Interviewer: The target is the divalent-cation tolerance protein CutA: MTHQTKLIYVFWMCREKQEAKKIIRGLLDQRLIACASIFPEVESIYRWEGKIEESQEVKVILKTTLKHFGAAQSYIQKHCSYEVPEILQVDIAQGNPRYLSWVVQETSFSDHS

The starting binder is a nanobody, numbered sequentially along its chain: EVQLVESGGGLVQAGESLRLSCAASGSTDNIEFMGWYRQPPGKQREGVAAITELGTLYYAESVKGRFAISKANAKNTVYLQMNSLRPEDTAVYYCKVIVNYVDYWGQGTQVTVSS

Predicted complex (target, then binder):
Amino acid sequence: MTHQTKLIYVFWMCREKQEAKKIIRGLLDQRLIACASIFPEVESIYRWEGKIEESQEVKVILKTTLKHFGAAQSYIQKHCSYEVPEILQVDIAQGNPRYLSWVVQETSFSDHS
Amino acid sequence: EVQLVESGGGLVQAGESLRLSCAASGSTDNIEFMGWYRQPPGKQREGVAAITELGTLYYAESVKGRFAISKANAKNTVYLQMNSLRPEDTAVYYCKVIVNYVDYWGQGTQVTVSS
Repeated sequence: MTHQTKLIYVFWMCREKQEAKKIIRGLLDQRLIACASIFPEVESIYRWEGKIEESQEVKVILKTTLKHFGAAQSYIQKHCSYEVPEILQVDIAQGNPRYLSWVVQETSFSDHS
Repeated sequence: EVQLVESGGGLVQAGESLRLSCAASGSTDNIEFMGWYRQPPGKQREGVAAITELGTLYYAESVKGRFAISKANAKNTVYLQMNSLRPEDTAVYYCKVIVNYVDYWGQGTQVTVSS
């Protein structure tokens, strides 16, 4: 059997840094991601329930493969404080082959199929 | 295209040993990952052991100390030495290899451990 592995980022907005770190450690422990980058002071401006709001948030970029997106999303939604967190798949079209290989290697042992 | 040939399964008694082999052939430049998974009767396939191109070793907790993974790079072959086998190790064992971001799976080899 053959399966094409697709590399992805997951863009995730989190309320604050310590929450992000706790969830990221859980994702790493489960081999659902290879790594995460945290951007700790992001200002978000948006319309919510008819009102323009501004808030400070934490942006997280996770590196993983497509097959793990569903499990990563479920884990984040279960543990984050937001009811409707931003969790977005961003496909990686190409990159440094050694780095992409490392992402694949770090997330492959937990595969069930 | 990569082809995987698994061998070494069989019927053994509890406490005995088996050695599984998986040989990869075809377009095998830059093998990134070689590993063993198993599917016990009526259960989901689970990871057993793996070795990466970068030298990282993985073992399921249930097999640590009993199973050992190794590879022969010149032969593109991964081995699983399974010692002190238990009836709960009974499963179809599958080889997985990753080459150029593509997963390749073997057809599986049956390991049956009788008490």

How does it sit on the target?

Designer: The prediction finds no convincing placement for it. All structures and outcomes here are computed, not measured.

Interviewer: The first step is T56V+Y101T+Y104R. What happens?

Designer: The predicted effect is negative. The binder trades a CDR2 hydroxyl for a methyl and loses two CDR3 aromatic rings. Neither version settles into a pose, so contacts offer no explanation. The starting design remains the parent, the best so far.

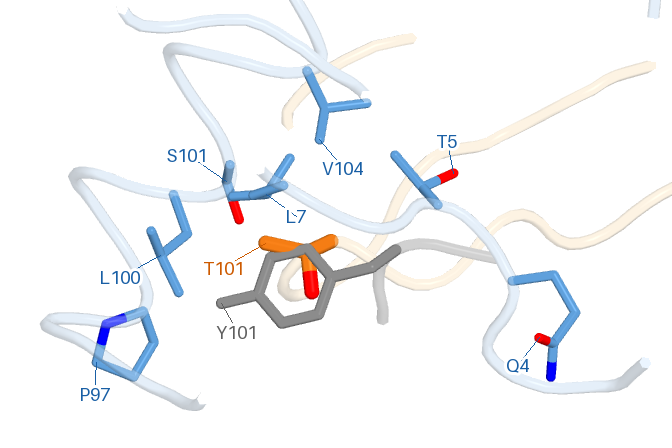
Y101T near target Thr5, Leu100, Ser101 and Val104, with the old side chain gray, the new one orange and target residues blue. These views use one predicted model apiece and draw its polar contacts as dashes; only those that persist from model to model count as bonds in the text.

Interviewer: What about L54W, in CDR2?

Designer: Its predicted effect is neutral. Where the leucine had no reliable placement, the larger tryptophan just brushes target Trp102 and Gln105. That seems too little contact to matter, and the parent stands.

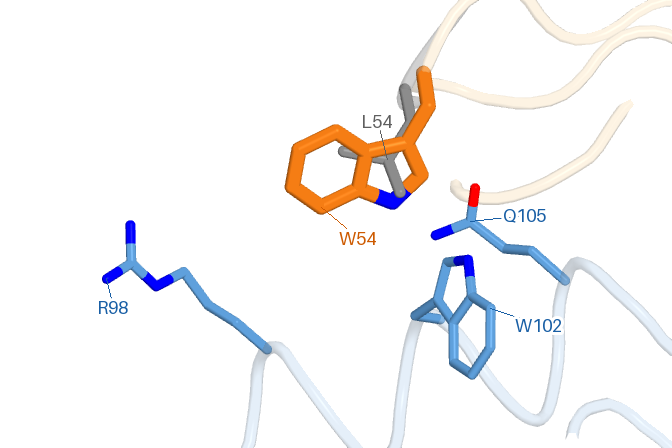
L54W with target Arg98, Trp102 and Gln105.

Interviewer: And F33M+Y58R?

Designer: The pair has a negative predicted effect and is dropped. Aromatic rings in CDR1 and CDR2 give way to flexible chains, one of them charged. With the pose still uncertain, neither mutation can be singled out.

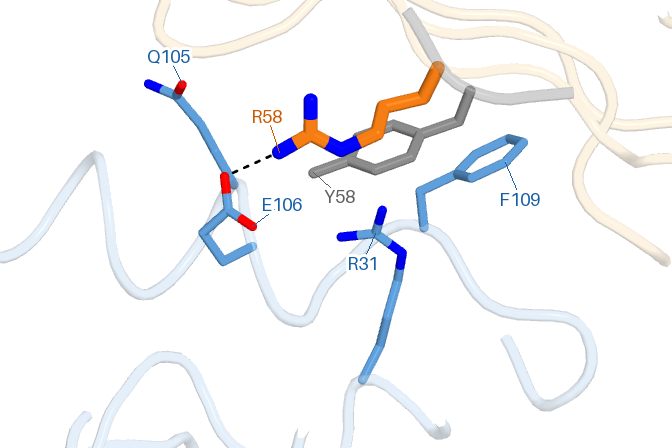
Y58R with target Arg31, Gln105, Glu106 and Phe109.

Interviewer: What does I98V do in CDR3?

Designer: The predicted effect is positive, and this becomes the parent. The binder now has a defined pose, with its Val98 lightly touching Val104 and Ser108 on a target helix. Valine is one carbon smaller than isoleucine, so it may simply let that helix come closer.

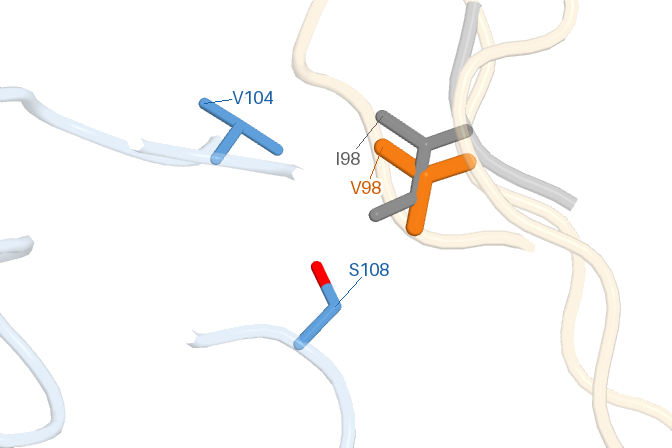
I98V with target Val104 and Ser108.

Interviewer: Next comes Y58L+Y101L.

Designer: Here the predicted effect is positive, and both are carried forward. In CDR2, Leu58 lies against target Arg31 and Phe109, as the tyrosine did. In CDR3, Leu101 gives up a hydrogen bond to the backbone of target Pro97, but keeps its backbone bonding with target Thr5 and its packing on target Leu100, Ser101 and Val104.

Elsewhere, binder Tyr37 and Lys96 reach target Asp111, the lysine by a salt bridge, though binder Asp103 also nears that like charge. Binder Leu54 loses its packing and backbone hydrogen bond with target Gln105. The smaller side chains may let the binder reseat, but their contributions can't be separated.

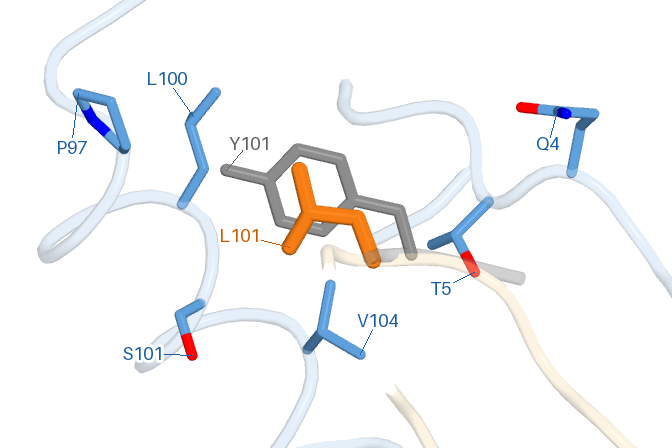
Y101L with target Thr5, Pro97, Leu100, Ser101 and Val104.

Interviewer: How does L101V+V102L fare?

Designer: It comes out negative in the prediction, so the parent is unchanged. Binder Val101 loses the backbone-to-backbone bond with target Thr5 and no longer reaches target Val104. Binder Leu102 loses the valine's light touch on target Thr2, His3 and Gln4. New contacts with target Val104, Ser108 and His112 form elsewhere, but apparently don't make up for a looser CDR3.

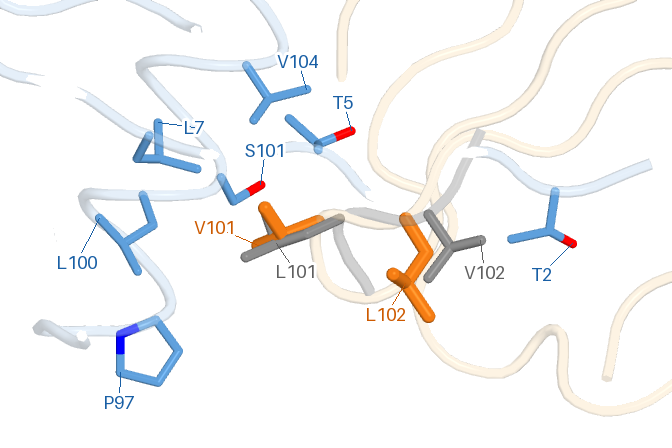
L101V+V102L with target Thr2, Thr5, Leu100, Ser101 and Val104.

Interviewer: And L101N+D103Y, in the same loop?

Designer: The predicted effect is negative, and the pair is discarded. No dependable pose remains. Asparagine puts a polar amide where leucine met a largely nonpolar patch. Binder Asp103 paired its backbone with target His3 and formed a salt bridge with target Lys67, a bridge tyrosine cannot make. Either mutation could be responsible.

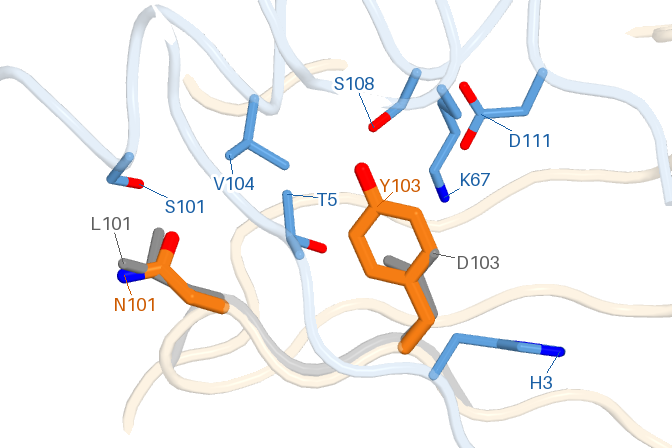
L101N+D103Y laid onto the parent's pose, with target His3, Thr5, Lys67 and Val104.

Interviewer: What comes of A50I+V98Y?

Designer: A strongly negative predicted effect, so the parent stays. The placement is lost. In CDR2, Ala50 sat against target Phe109, while binder Val98 grazed target Val104 and Ser108. Both replacements are much bulkier, so crowding at one or both sites is a plausible cause.

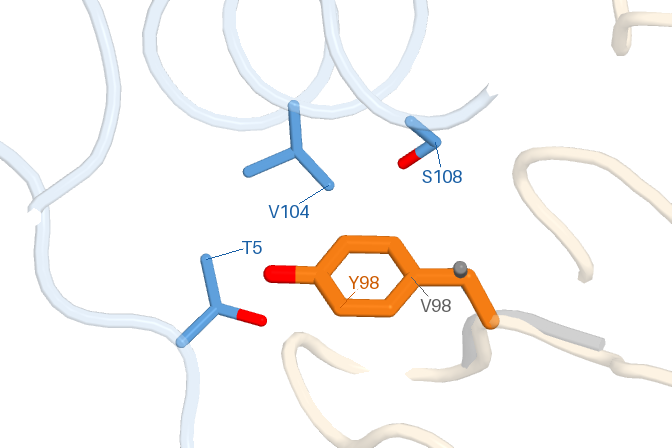
V98Y laid onto the parent's pose, with target Thr5, Val104 and Ser108.

Interviewer: Back in CDR2, what about L54S?

Designer: The predicted effect is positive, giving a new parent. Serine, like leucine, only skims target Gln105, and binder Trp105 in the framework gains contact with target Ser113. A small polar residue may suit this peripheral spot, but tryptophan was neutral earlier, and the contacts don't really explain the gain.

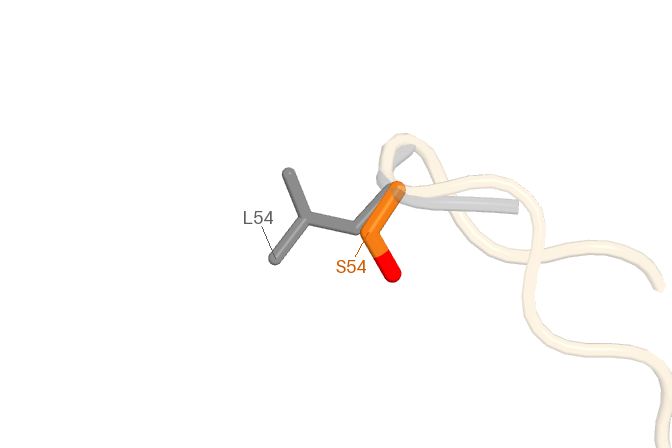
L54S, with no target residue close enough to be drawn.

Interviewer: And the neighboring charge reversal, E53K?

Designer: That is neutral in the prediction and isn't kept. The binder's backbone still bonds to target Gln105, but the glutamate's side-chain bond to it goes, as does binder Glu32's packing there. Meanwhile, binder Lys96 bonds to the backbone of target Ser108, and binder Trp105 pairs with target Met1. The gains and losses seem to cancel.

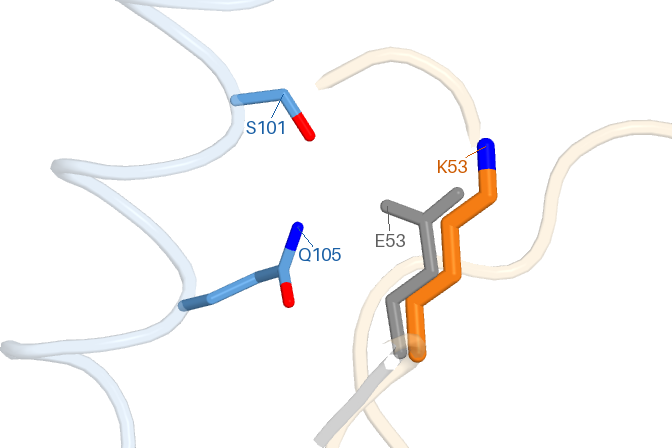
E53K with target Ser101 and Gln105.

Interviewer: What does E32V do in CDR1?

Designer: The predicted effect is neutral, leaving the parent in place. Valine can't make the glutamate's hydrogen bond to target Ser101, but still rests on target Gln105. Binder Thr52 now packs on that glutamine, while binder Glu53 loses its side-chain bond to it. Binder Leu101 swaps target Val104 for target Leu7. It looks like an even trade.

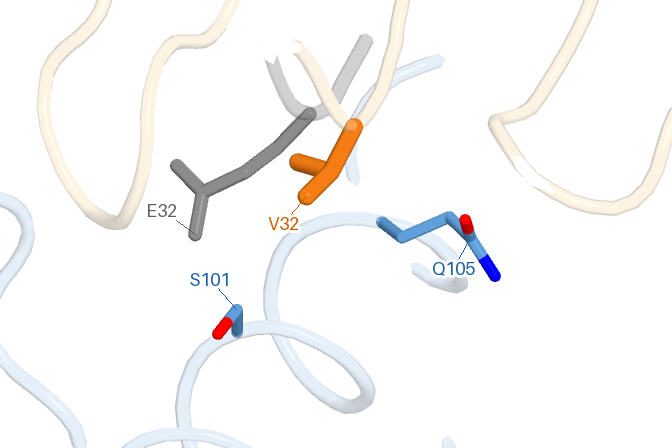
E32V with target Ser101 and Gln105.

Interviewer: Then E32H+L58Y+Y104L?

Designer: Together their predicted effect is strongly negative, and none is retained. The binder no longer finds a clear pose. Its Glu32 touched target Ser101 and Gln105, its Leu58 met target Arg31 and Phe109, and its Tyr104 lay on target Thr2. An earlier parent held a pose with Tyr58, but the cause can't be pinned on any one mutation.

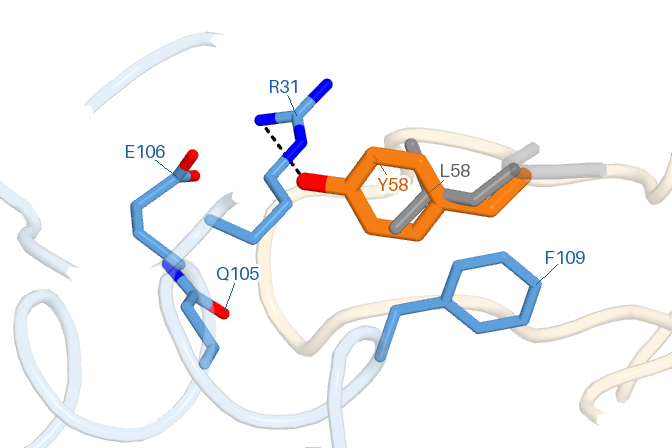
L58Y with target Arg31, Gln105, Glu106 and Phe109.

Interviewer: How about L101M?

Designer: Neutral is the prediction, so leucine stays. Methionine preserves the backbone bonding with target Thr5 and the packing on target Leu100, Ser101 and Val104, while binder Lys96 adds a bond to the backbone of target Ser108. The site seems to accept either nonpolar chain of this size.

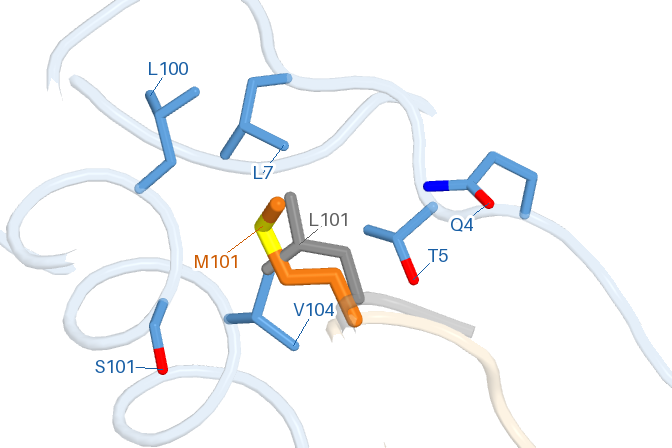
L101M with target Thr5, Leu100, Ser101 and Val104.

Interviewer: What happens with T52H, in CDR2?

Designer: The predicted effect is strongly negative, and the mutation is set aside. Threonine made only glancing contact with target Gln105, yet with histidine the whole pose becomes uncertain. A rigid, polar ring may fit poorly against this helix.

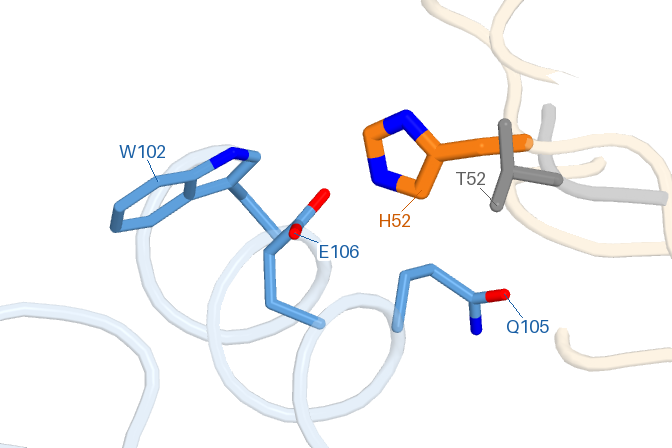
T52H with target Trp102, Gln105 and Glu106.

Interviewer: And E32V+T52L?

Designer: This pair has a positive predicted effect and becomes the parent. Binder Leu52 packs against target Gln105, which the parent's threonine only grazed. The other contact changes largely repeat those of E32V alone. Since that was neutral on the same parent, leucine appears to supply the gain, at least alongside Val32. It can probably mold to the glutamine's carbon chain better than threonine or histidine.

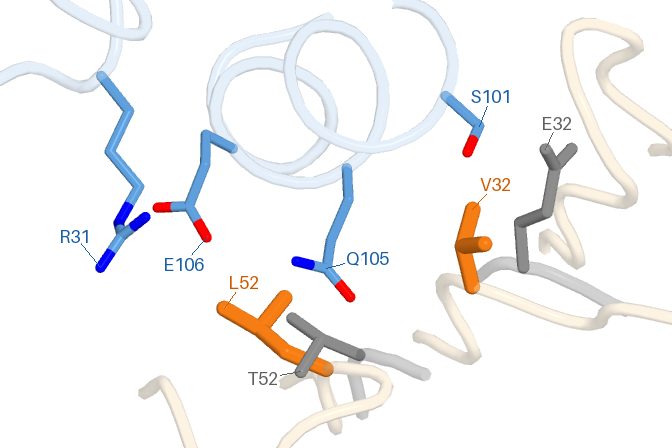
E32V+T52L with target Arg31, Ser101, Gln105 and Glu106.

Interviewer: What about E53K+L58I+D103E?

Designer: The predicted effect is positive, and all three are kept. Binder Glu103 retains the backbone pairing with target His3 and the salt bridge with target Lys67, and it is no longer close to target Asp111, which may ease repulsion. Binder Ile58 covers target Arg31 and Phe109, as leucine did. Binder Lys53 keeps the backbone bond to target Gln105 but turns a salt bridge with target Arg98 into a like-charge approach, presumably a cost.

Binder Tyr37 also gains a bond to the backbone of target Phe109, while binder Arg45 loses one with target His112. No mutation is isolated here, so the credit is shared.

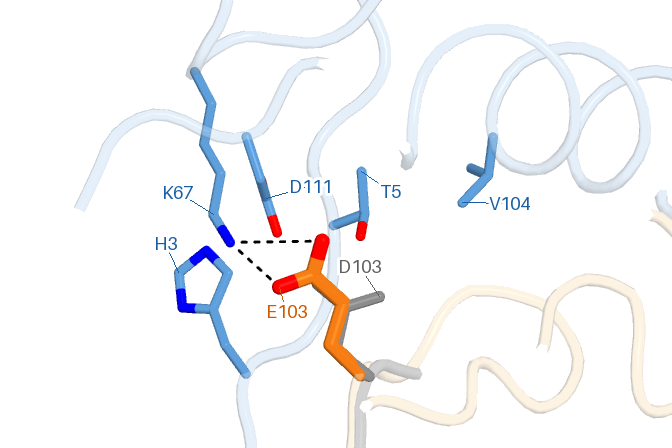
D103E with target His3, Thr5, Lys67, Val104 and Asp111.

Interviewer: Where does that leave the design?

Designer: That version is the best overall, predicted to be far better than the start and to have a confident interface. It carries E32V+T52L+E53K+L54S+Y58I+I98V+Y101L+D103E.

Its sequence is: EVQLVESGGGLVQAGESLRLSCAASGSTDNIVFMGWYRQPPGKQREGVAAILKSGTLIYAESVKGRFAISKANAKNTVYLQMNSLRPEDTAVYYCKVVVNLVEYWGQGTQVTVSS

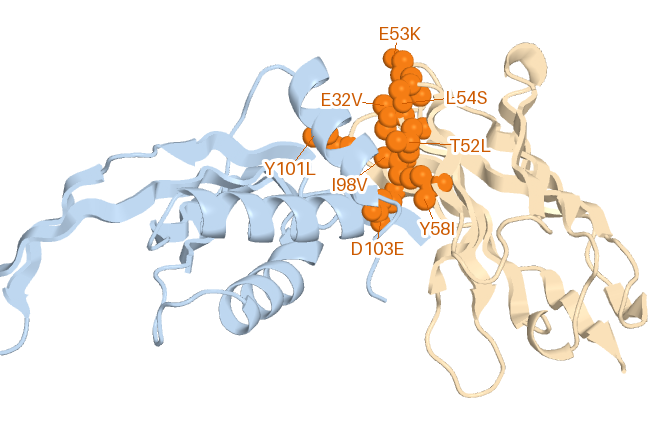
The whole final complex, with the target pale blue, the binder pale orange and side chains that differ from the start as orange spheres.

Interviewer: What does this target want from a binder?

Designer: The predictions favor gripping two neighboring features. One is the target's N-terminal stretch, where binder residues 101, 103 and 105 pair backbone to backbone with target Thr5, His3 and Met1, while binder Val102 and Tyr104 add packing. Binder position 101 suits leucine or methionine, lying against target Leu100 and Ser101. Position 103 suits an acid that reaches target Lys67, ideally clear of target Asp111.

The other is the target's C-terminal helix and the loop after it. Binder Val32 and Leu52 give target Gln105 nonpolar cover, and the backbone of binder residue 53 bonds to it. Binder Phe33, Tyr37, Ala50 and Ile58 gather around target Phe109, while binder Tyr37 and Lys96 bond to the backbone of target Ser108. Small residues are favored at binder positions 98 and 54.

The clearest thing to avoid in the binder is histidine at 52. Bulk at 50 and 98, short or polar residues at 101 and loss of the acid at 103 also look unfavorable, though those predictions all come from combined mutations.